# Editing a minibinder against nascent polypeptide-associated complex protein

A glutamine stands amid the largely hydrophobic strands of this site, offering hydrogen bonds where its neighbors offer mostly nonpolar surface. It belongs to the target, the nascent polypeptide-associated complex protein from Thermoproteota. All structures and outcomes here were computed, with binding judged from a modelled interface rather than measured.

Target sequence: MLRFNPNELKKQLKRLGLKNVDIETLEAEEIVIRKREGRELVLITPQALVVKMPGGALMLQAFAQQVEEREAGLETVGAEVSEEDVRLVAEQTGVSLEEARKALEEAEGDIAAAIMLIEERKRAGEGR

Starting binder, 64 residues: QPPPWRLTIFVERFKVPDSDDDDDDDDNLREFEIVTVFLGRGEVTEDQLRVARVVTDYFLSLVQ

In silico complex, binder last:
């Protein structure tokens, strides 16, 4: 009762004909589910486990007394980086598309800030 | 070609009596939310749902 026992669960599953199941605990302070409509379901201090099932399927099961539902933060919207912006930054700075994308993400989607960030790195990090 | 990966999420809410409460008052219920996430190919099978039920019952037994 005081401790979770994956082997006991495995035995119960085998009795039901549900074989080849691996169970592991998941240590997390929060579990965040970001829905496509932009809302988030947040489980706070959950008790969670991951179950690996036949055919490569996974199940995550989490129990929480504190659950919040909120809109995805402004940083999610502000951190959105379009492919056009990545190309623009890369063209202006001469760096790869990956480097331009990273700079834009660090600059929260601000093209001018991303360009300045890349140019400062060139001056400061030429040795490293 | 295998079917594409599918993410399926179930959210369930349970209320469990607090065992430390000796009163007749049913305001002392502990509330849990249980989120089950399946990641796999195709739709969730009955066997997968049975696994989720067994695990859910186990967790519920621990909160008593």
């Amino acid at each position: 009762m005081l401790r979770f026992n994956p082997n006991e669960l495995k035995k119960q599953l085998k009795r039901l004909g549900l074989k080849n199941v691996d169970i592991e605990t998941l240590e997390a302070e929060e579990i965040v589910i970001r829905k496509r409509e932009g809302r988030e379901l947040v489980l706070i201090t959950p008790q969670a486990l991951v179950v690996k099932m036949p055919g490569g399927a996974l199940m995550l099961q989490a129990f929480a007394q504190q659950v919040e539902e909120r809109e995805a933060g402004l940083e999610t919207v502000g951190a959105e980086v379009s492919e056009e912006d990545v190309r623009l930054v890369a063209e202006q700075t001469g760096v790869s598309l990956e480097e331009a994308r990273k700079a834009l993400e660090e600059a929260e989607g601000d093209i001018a800030a991303a360009i300045m960030l890349i140019e400062e790195r060139k001056r400061a990090g030429e040795g490293r | 070609q295998p079917p594409p990966w599918r993410l399926t999420i179930f959210v369930e809410r349970f209320k469990v009596p607090d065992s430390d409460d000796d009163d007749d008052d049913d305001d002392n219920l502990r509330e849990f939310e249980i989120v089950t996430v399946f990641l796999g190919r195709g739709e969730v099978t009955e066997d997968q749902l049975r696994v989720a039920r067994v695990v859910t019952d186990y967790f519920l037994s621990l909160v008593q």

In the starting model, the binder's second strand paired with the target's edge strand, through backbone hydrogen bonds from binder residues 33, 35, 37 and 39 to target Ala64, Ala62, Leu60 and Leu58. The binder's helix lay between the target's sheet and helix. The glutamine, target Gln61, formed hydrogen bonds with binder Thr36, Thr56 and the Ala52 backbone. Each variant was made from, and compared with, the best design so far, called the parent.

## T36H+T56R+F59W

This variant ranked worse than the parent. Binder His36 kept a hydrogen bond to target Gln61 but left target Met59, while Arg56 only grazed Gln61. Trp59 traded target Phe4 for Leu2 and Leu49. The larger side chains may have fitted less well around the glutamine, though none was tested alone.

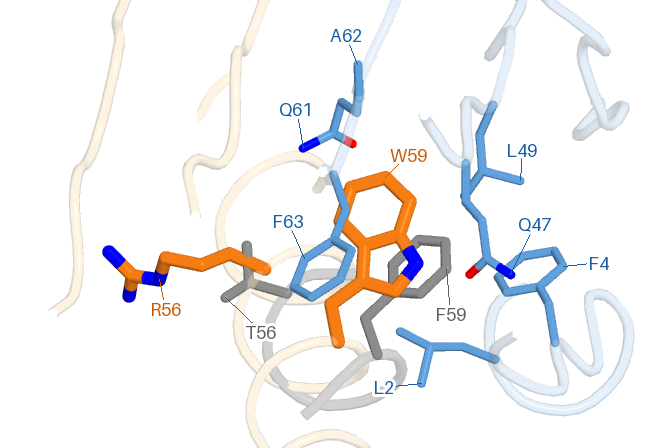
F59W and T56R near target Phe4, Gln61 and Phe63, with old side chains gray, new ones orange and target residues blue. Dashes in these pictures mark polar contacts in a single prediction; only those that persist from model to model count as bonds in the text.

## F32S+Q48A

The calculation strongly disfavored this pair and gave no reliable bound arrangement. In the parent, binder Phe32 had rested against target Gln65, and Gln48 against target Met53. Shortening both may have removed support at opposite ends of the paired strands.

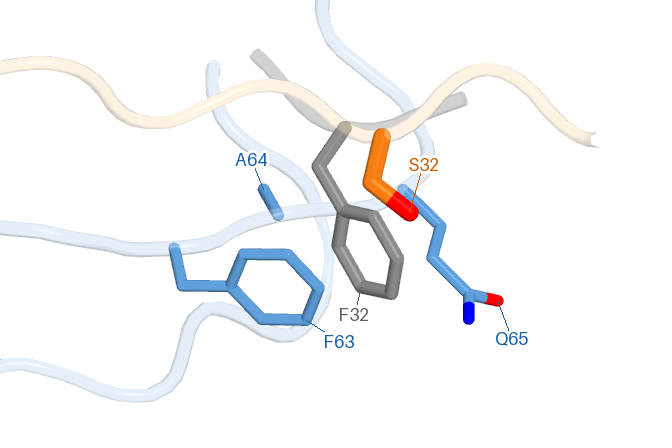
F32S beside target Phe63, Ala64 and Gln65.

## T36Q+T56K

These edits scored far below the parent. Binder Gln36 still bonded to target Gln61 but lost target Met59. Lys56 did not replace threonine's bond to Gln61, and the bond from the binder's Ala52 backbone vanished too. Long, flexible side chains perhaps disturbed a compact polar cluster.

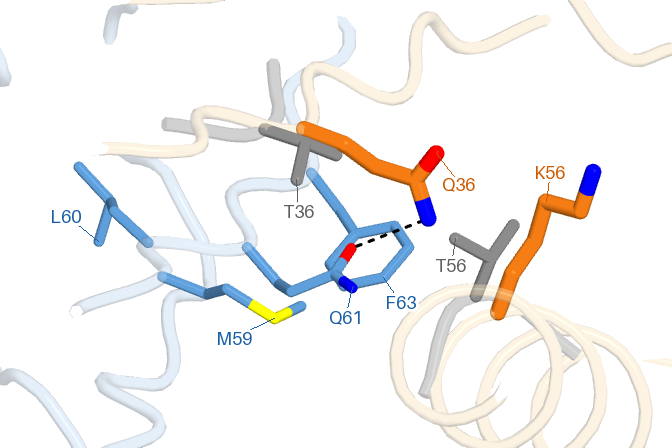
T36Q and T56K around target Met59, Gln61 and Phe63.

## E33D+V55L

The variant ranked worse. Binder Asp33 preserved glutamate's contacts, while Leu55 kept target Leu49 and exchanged Gln61 for Leu9 and Met59. Leucine suits such nonpolar neighbors chemically, so the contacts leave the decline unexplained.

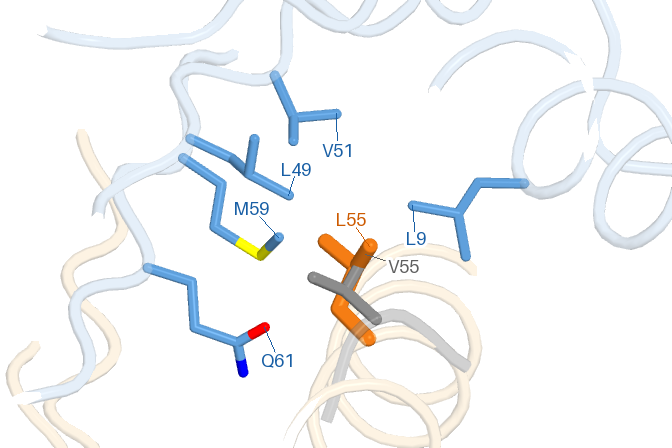
V55L among target Leu9, Leu49, Met59 and Gln61.

## F32Y+T56V

This pair scored above the parent and replaced it. Binder Tyr32 stayed against target Gln65, adding a hydroxyl to the ring. Val56, shaped like threonine but nonpolar, gave up the hydrogen bond and only brushed target Gln61 and Phe63, while binder Phe59 gained target Leu2. The Thr56 bond thus appeared dispensable, although neither edit could be credited separately.

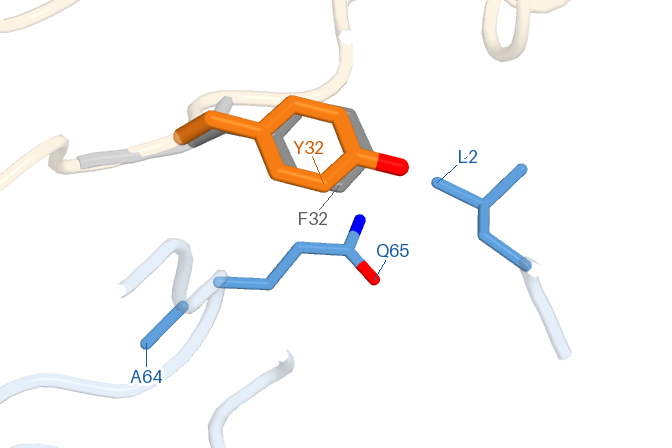
F32Y near target Leu2, Ala64 and Gln65.

## E31Y+Y32L

The calculation disfavored these edits. Binder position 31 remained at the fringe, whether glutamate or tyrosine. Leu32 moved from target Gln65 to Phe63 and Ala64, suggesting that a flat ring suited this end of the strand better than a branched chain.

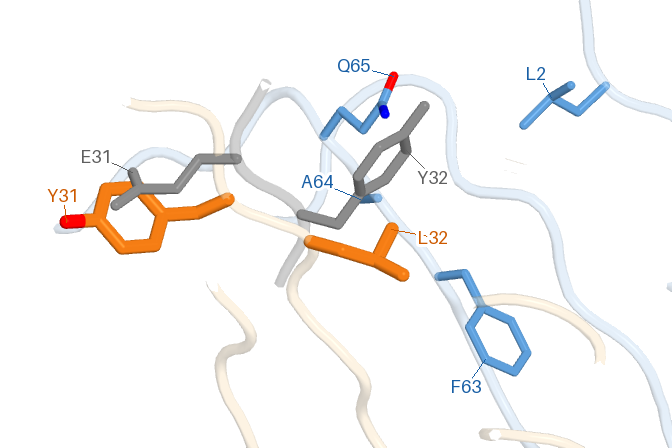
Y32L and E31Y near target Phe63, Ala64 and Gln65.

## E33T+I34T+F59L

The variant scored about level with the parent, which was kept. Binder Thr33 and Thr34, both well suited to strands, retained their predecessors' contacts. Leu59 lost target Leu2 and Phe4 and scarcely reached Phe63. New contacts, from binder Tyr32 to target Phe63 and binder Val55 to target Met59, may have compensated.

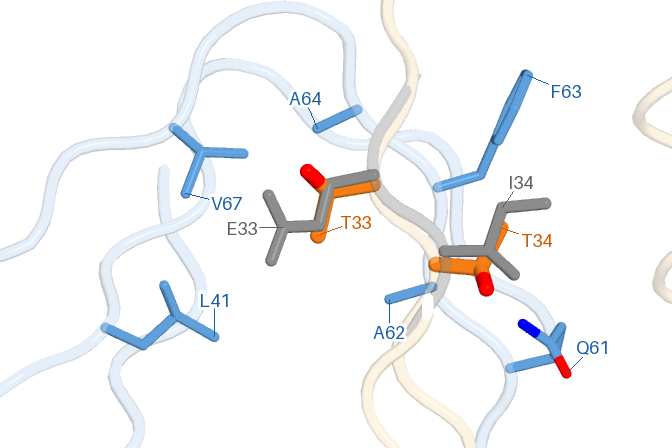
E33T and I34T along target Gln61, Phe63, Ala64 and Val67.

## F38L+F59Y

This combination ranked worse. Binder Leu38 held target Met59 but no longer reached Met53. Tyr59 kept target Phe63 and lost Leu2 and Phe4. Both edits thinned hydrophobic contact, a plausible cause of the decline.

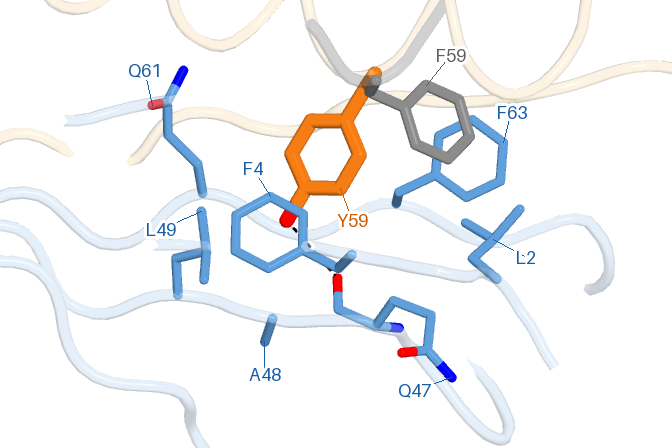
F59Y near target Leu2, Phe4 and Phe63.

## L39E+F59Y

These edits scored far below the parent, and the model could not place the binder with confidence. Binder Leu39 had paired its backbone with target Leu58, and Phe59 had met target Leu2, Phe4 and Phe63. Tyr59 had allowed a bound arrangement in the previous variant, so suspicion fell on a negative charge beside Leu58, though glutamate was not tested alone.

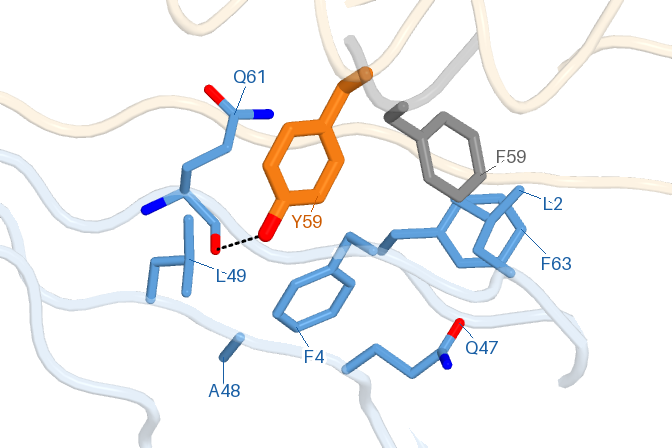
F59Y with target Leu2, Phe4, Leu49 and Phe63.

## Y32K+L39I+V51A

The calculation strongly disfavored this trio. Binder Lys32 left target Gln65 for Phe63, while Ile39 maintained the strand pairing. Val51 had nestled among target Leu13, Leu18 and Met53, which alanine hardly reached, and binder Arg50 lost its bond to the target's Leu16 backbone. An underfilled hydrophobic pocket probably contributed.

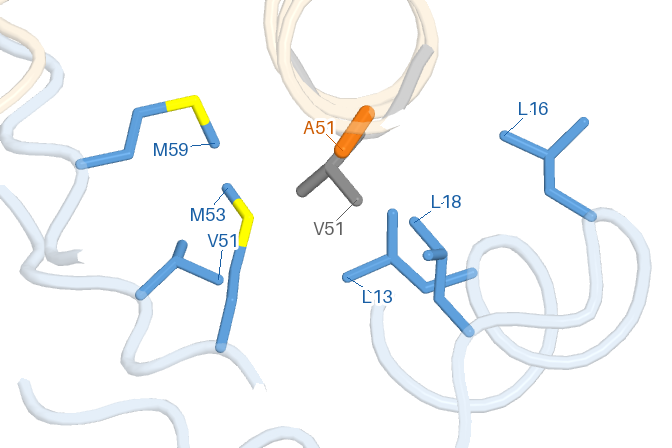
V51A amid target Leu13, Leu16, Leu18 and Met53.

## Y32G+L39M+D47L

This variant ranked far worse. Binder Gly32 had no side chain to lay against target Gln65, and Leu47 made less contact with target Leu18 than aspartate had. Met39 remained paired with target Leu58. Binder Val51 also lost target Leu13, so looser helix contacts may have compounded the missing ring.

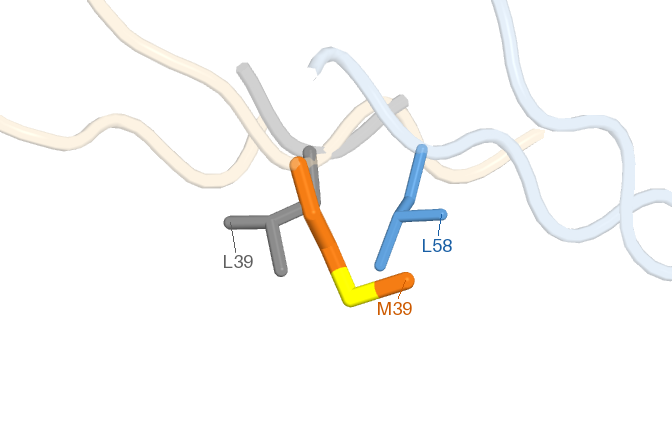
L39M beside target Leu58.

## V35A+F38L

The pair scored far below the parent, with no dependable model of the complex. Binder Val35 had contacted target Leu43 in the middle of the strand pairing, and Phe38 had covered target Met53 and Met59. Alanine both fills less space and favors strands less than valine, which may explain why this went beyond the earlier decline with F38L.

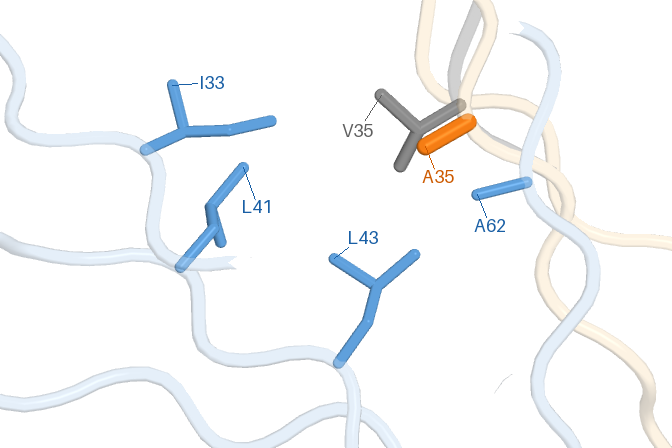
V35A facing target Ile33, Leu41, Leu43 and Ala62.

## V54F+F59M

These edits were strongly disfavored by the calculation. Binder Phe54 extended valine's contact with target Leu13 to Leu9, Gln12 and Leu16, and Met59 kept phenylalanine's partners. However, binder Tyr58 lost its hydrogen bond to the target's Asn5 backbone. The new ring may have wedged the helices apart even while touching more residues.

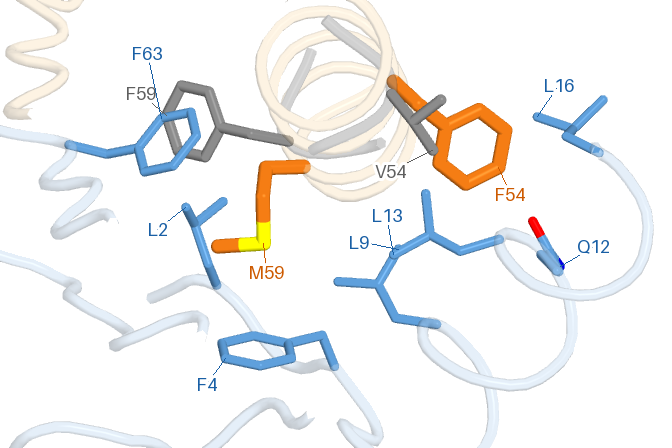
V54F and F59M near target Phe4, Leu9, Leu13, Leu16 and Phe63.

## V35I+A52L

The variant ranked far worse. Binder Ile35 retained valine's contacts and added target Ile33. Leu52 lost alanine's backbone bond to target Gln61, and binder Val55 lost target Leu49. Extra bulk where the helix met the sheet may have shifted the helix, although Ile35 could not be ruled out.

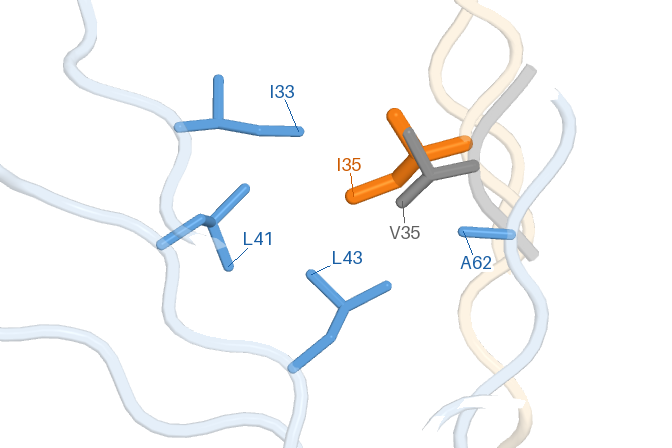
V35I facing target Ile33, Leu41, Leu43 and Ala62.

## F14Y+E33T+D47F

The calculation favored this trio, which became the parent. Binder position 14 had no consistent target contact before or after, and Thr33 kept glutamate's contacts. Aspartate 47 had reached only target Leu18, whereas Phe47 spread across Leu18, Val21, Met53 and Pro54. Replacing a charge with a broad ring on this nonpolar patch was the likeliest source of the gain, though it was not isolated.

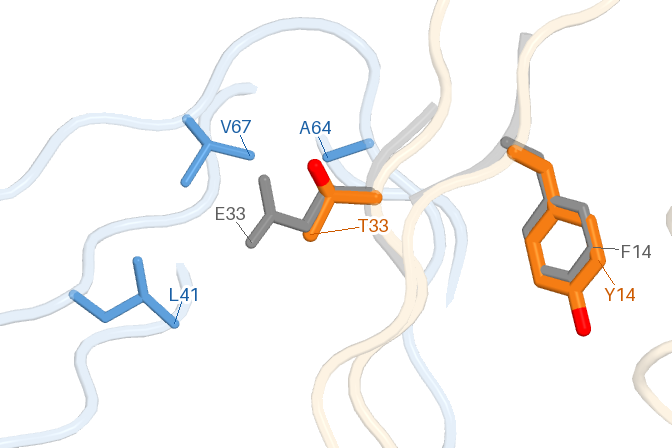
E33T and F14Y, with target Leu41, Ala64 and Val67.

## E31P+L39H+V56R

This variant ranked about the same, and the parent stayed. Binder Pro31 remained peripheral, and His39 kept the backbone bond to target Leu58 without leucine's side-chain contact. Arg56 made a hydrogen bond involving the backbone with target Gln61. Arginine here was therefore tolerable in this setting, despite the first variant's result.

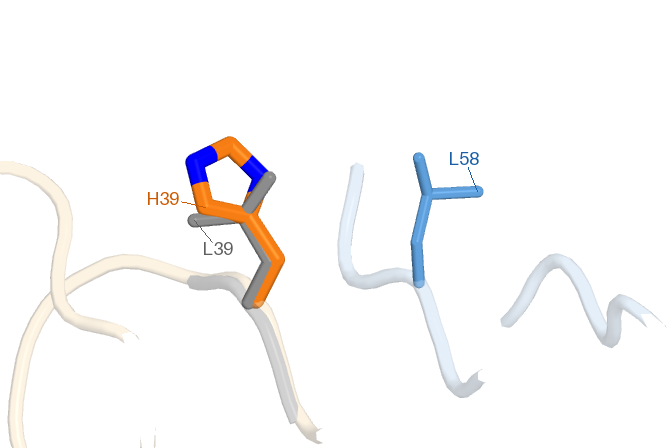
L39H beside target Leu58.

## T33I+F59N

The pair scored below the parent. Binder Ile33 matched threonine's contacts. Asn59 gained a hydrogen bond to target Gln61 but lost Phe4, and binder Phe47 slipped from target Val21 and Met53. The new bond apparently did not repay the lost hydrophobic contact.

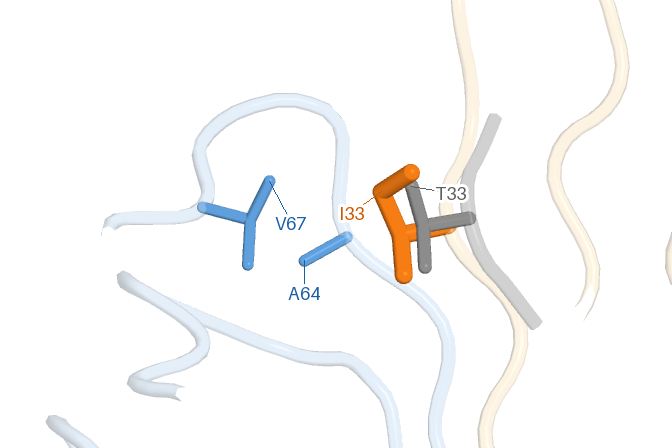
T33I beside target Ala64 and Val67.

## E31R+I34D+L39Y

The calculation showed no clear preference, so the parent was retained. Binder Arg31 stayed at the fringe, and Tyr39 kept only the backbone pairing with target Leu58. Asp34 remained against target Phe63 and bonded to Gln61, while binder Ala52 lost its bond to that glutamine, perhaps an even exchange.

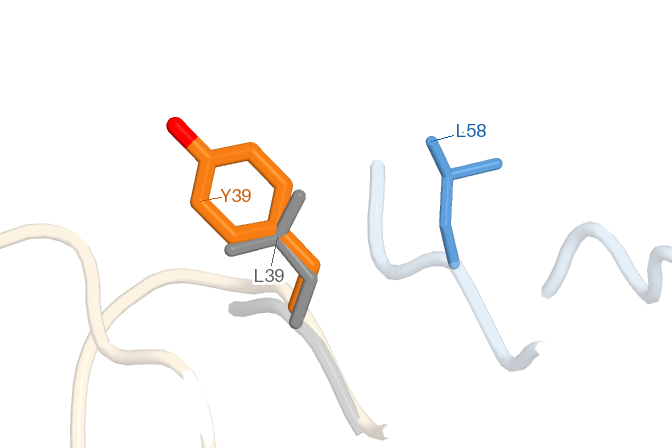
L39Y beside target Leu58.

## The final design

The best design carried F14Y+F32Y+E33T+D47F+T56V. It ranked better than the start, and its interface was predicted with confidence.

Final sequence: QPPPWRLTIFVERYKVPDSDDDDDDDDNLREYTIVTVFLGRGEVTEFQLRVARVVVDYFLSLVQ

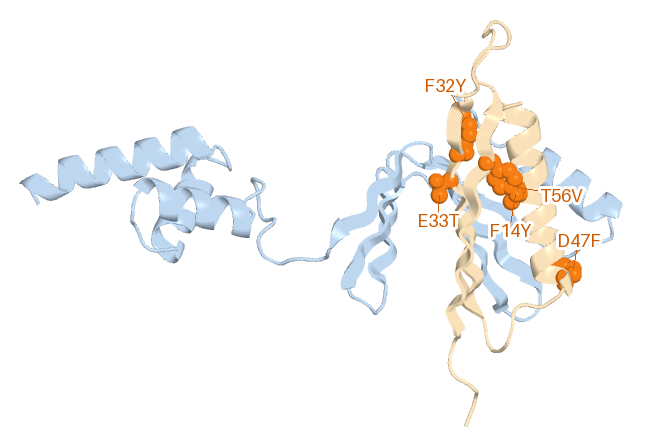
The final complex, with the target pale blue, the binder pale orange and side chains that differ from the start as orange spheres.

## What this target wants

The predictions favor a binder strand paired along target Leu58 to Ala64, with a helix covering the adjacent hydrophobic surface. On the strand, they favor an aromatic ring at 32 against target Gln65, valine at 35 against Leu43, threonine at 36 beside Gln61, and phenylalanine at 38 over Met53 and Met59. Binder Ile9, Val11 and Val37 also made contacts but were never varied. Positions 31 and 34 accepted varied chemistry, and 39 accepted histidine or tyrosine.

On the helix, the predictions favor phenylalanine at 47 on the patch around target Leu18, compact side chains at 51, 52, 54 and 55, and Tyr58 and Phe59 near target Phe4. Valine served at 56 without a hydrogen bond.

Because edits always came in groups, the warnings are inferences. The predictions argue against shrinking binder residues 32, 35, 38 or 51, enlarging 36, 52 or 54, placing glutamate at 39, or giving up hydrophobic contact for another bond to target Gln61.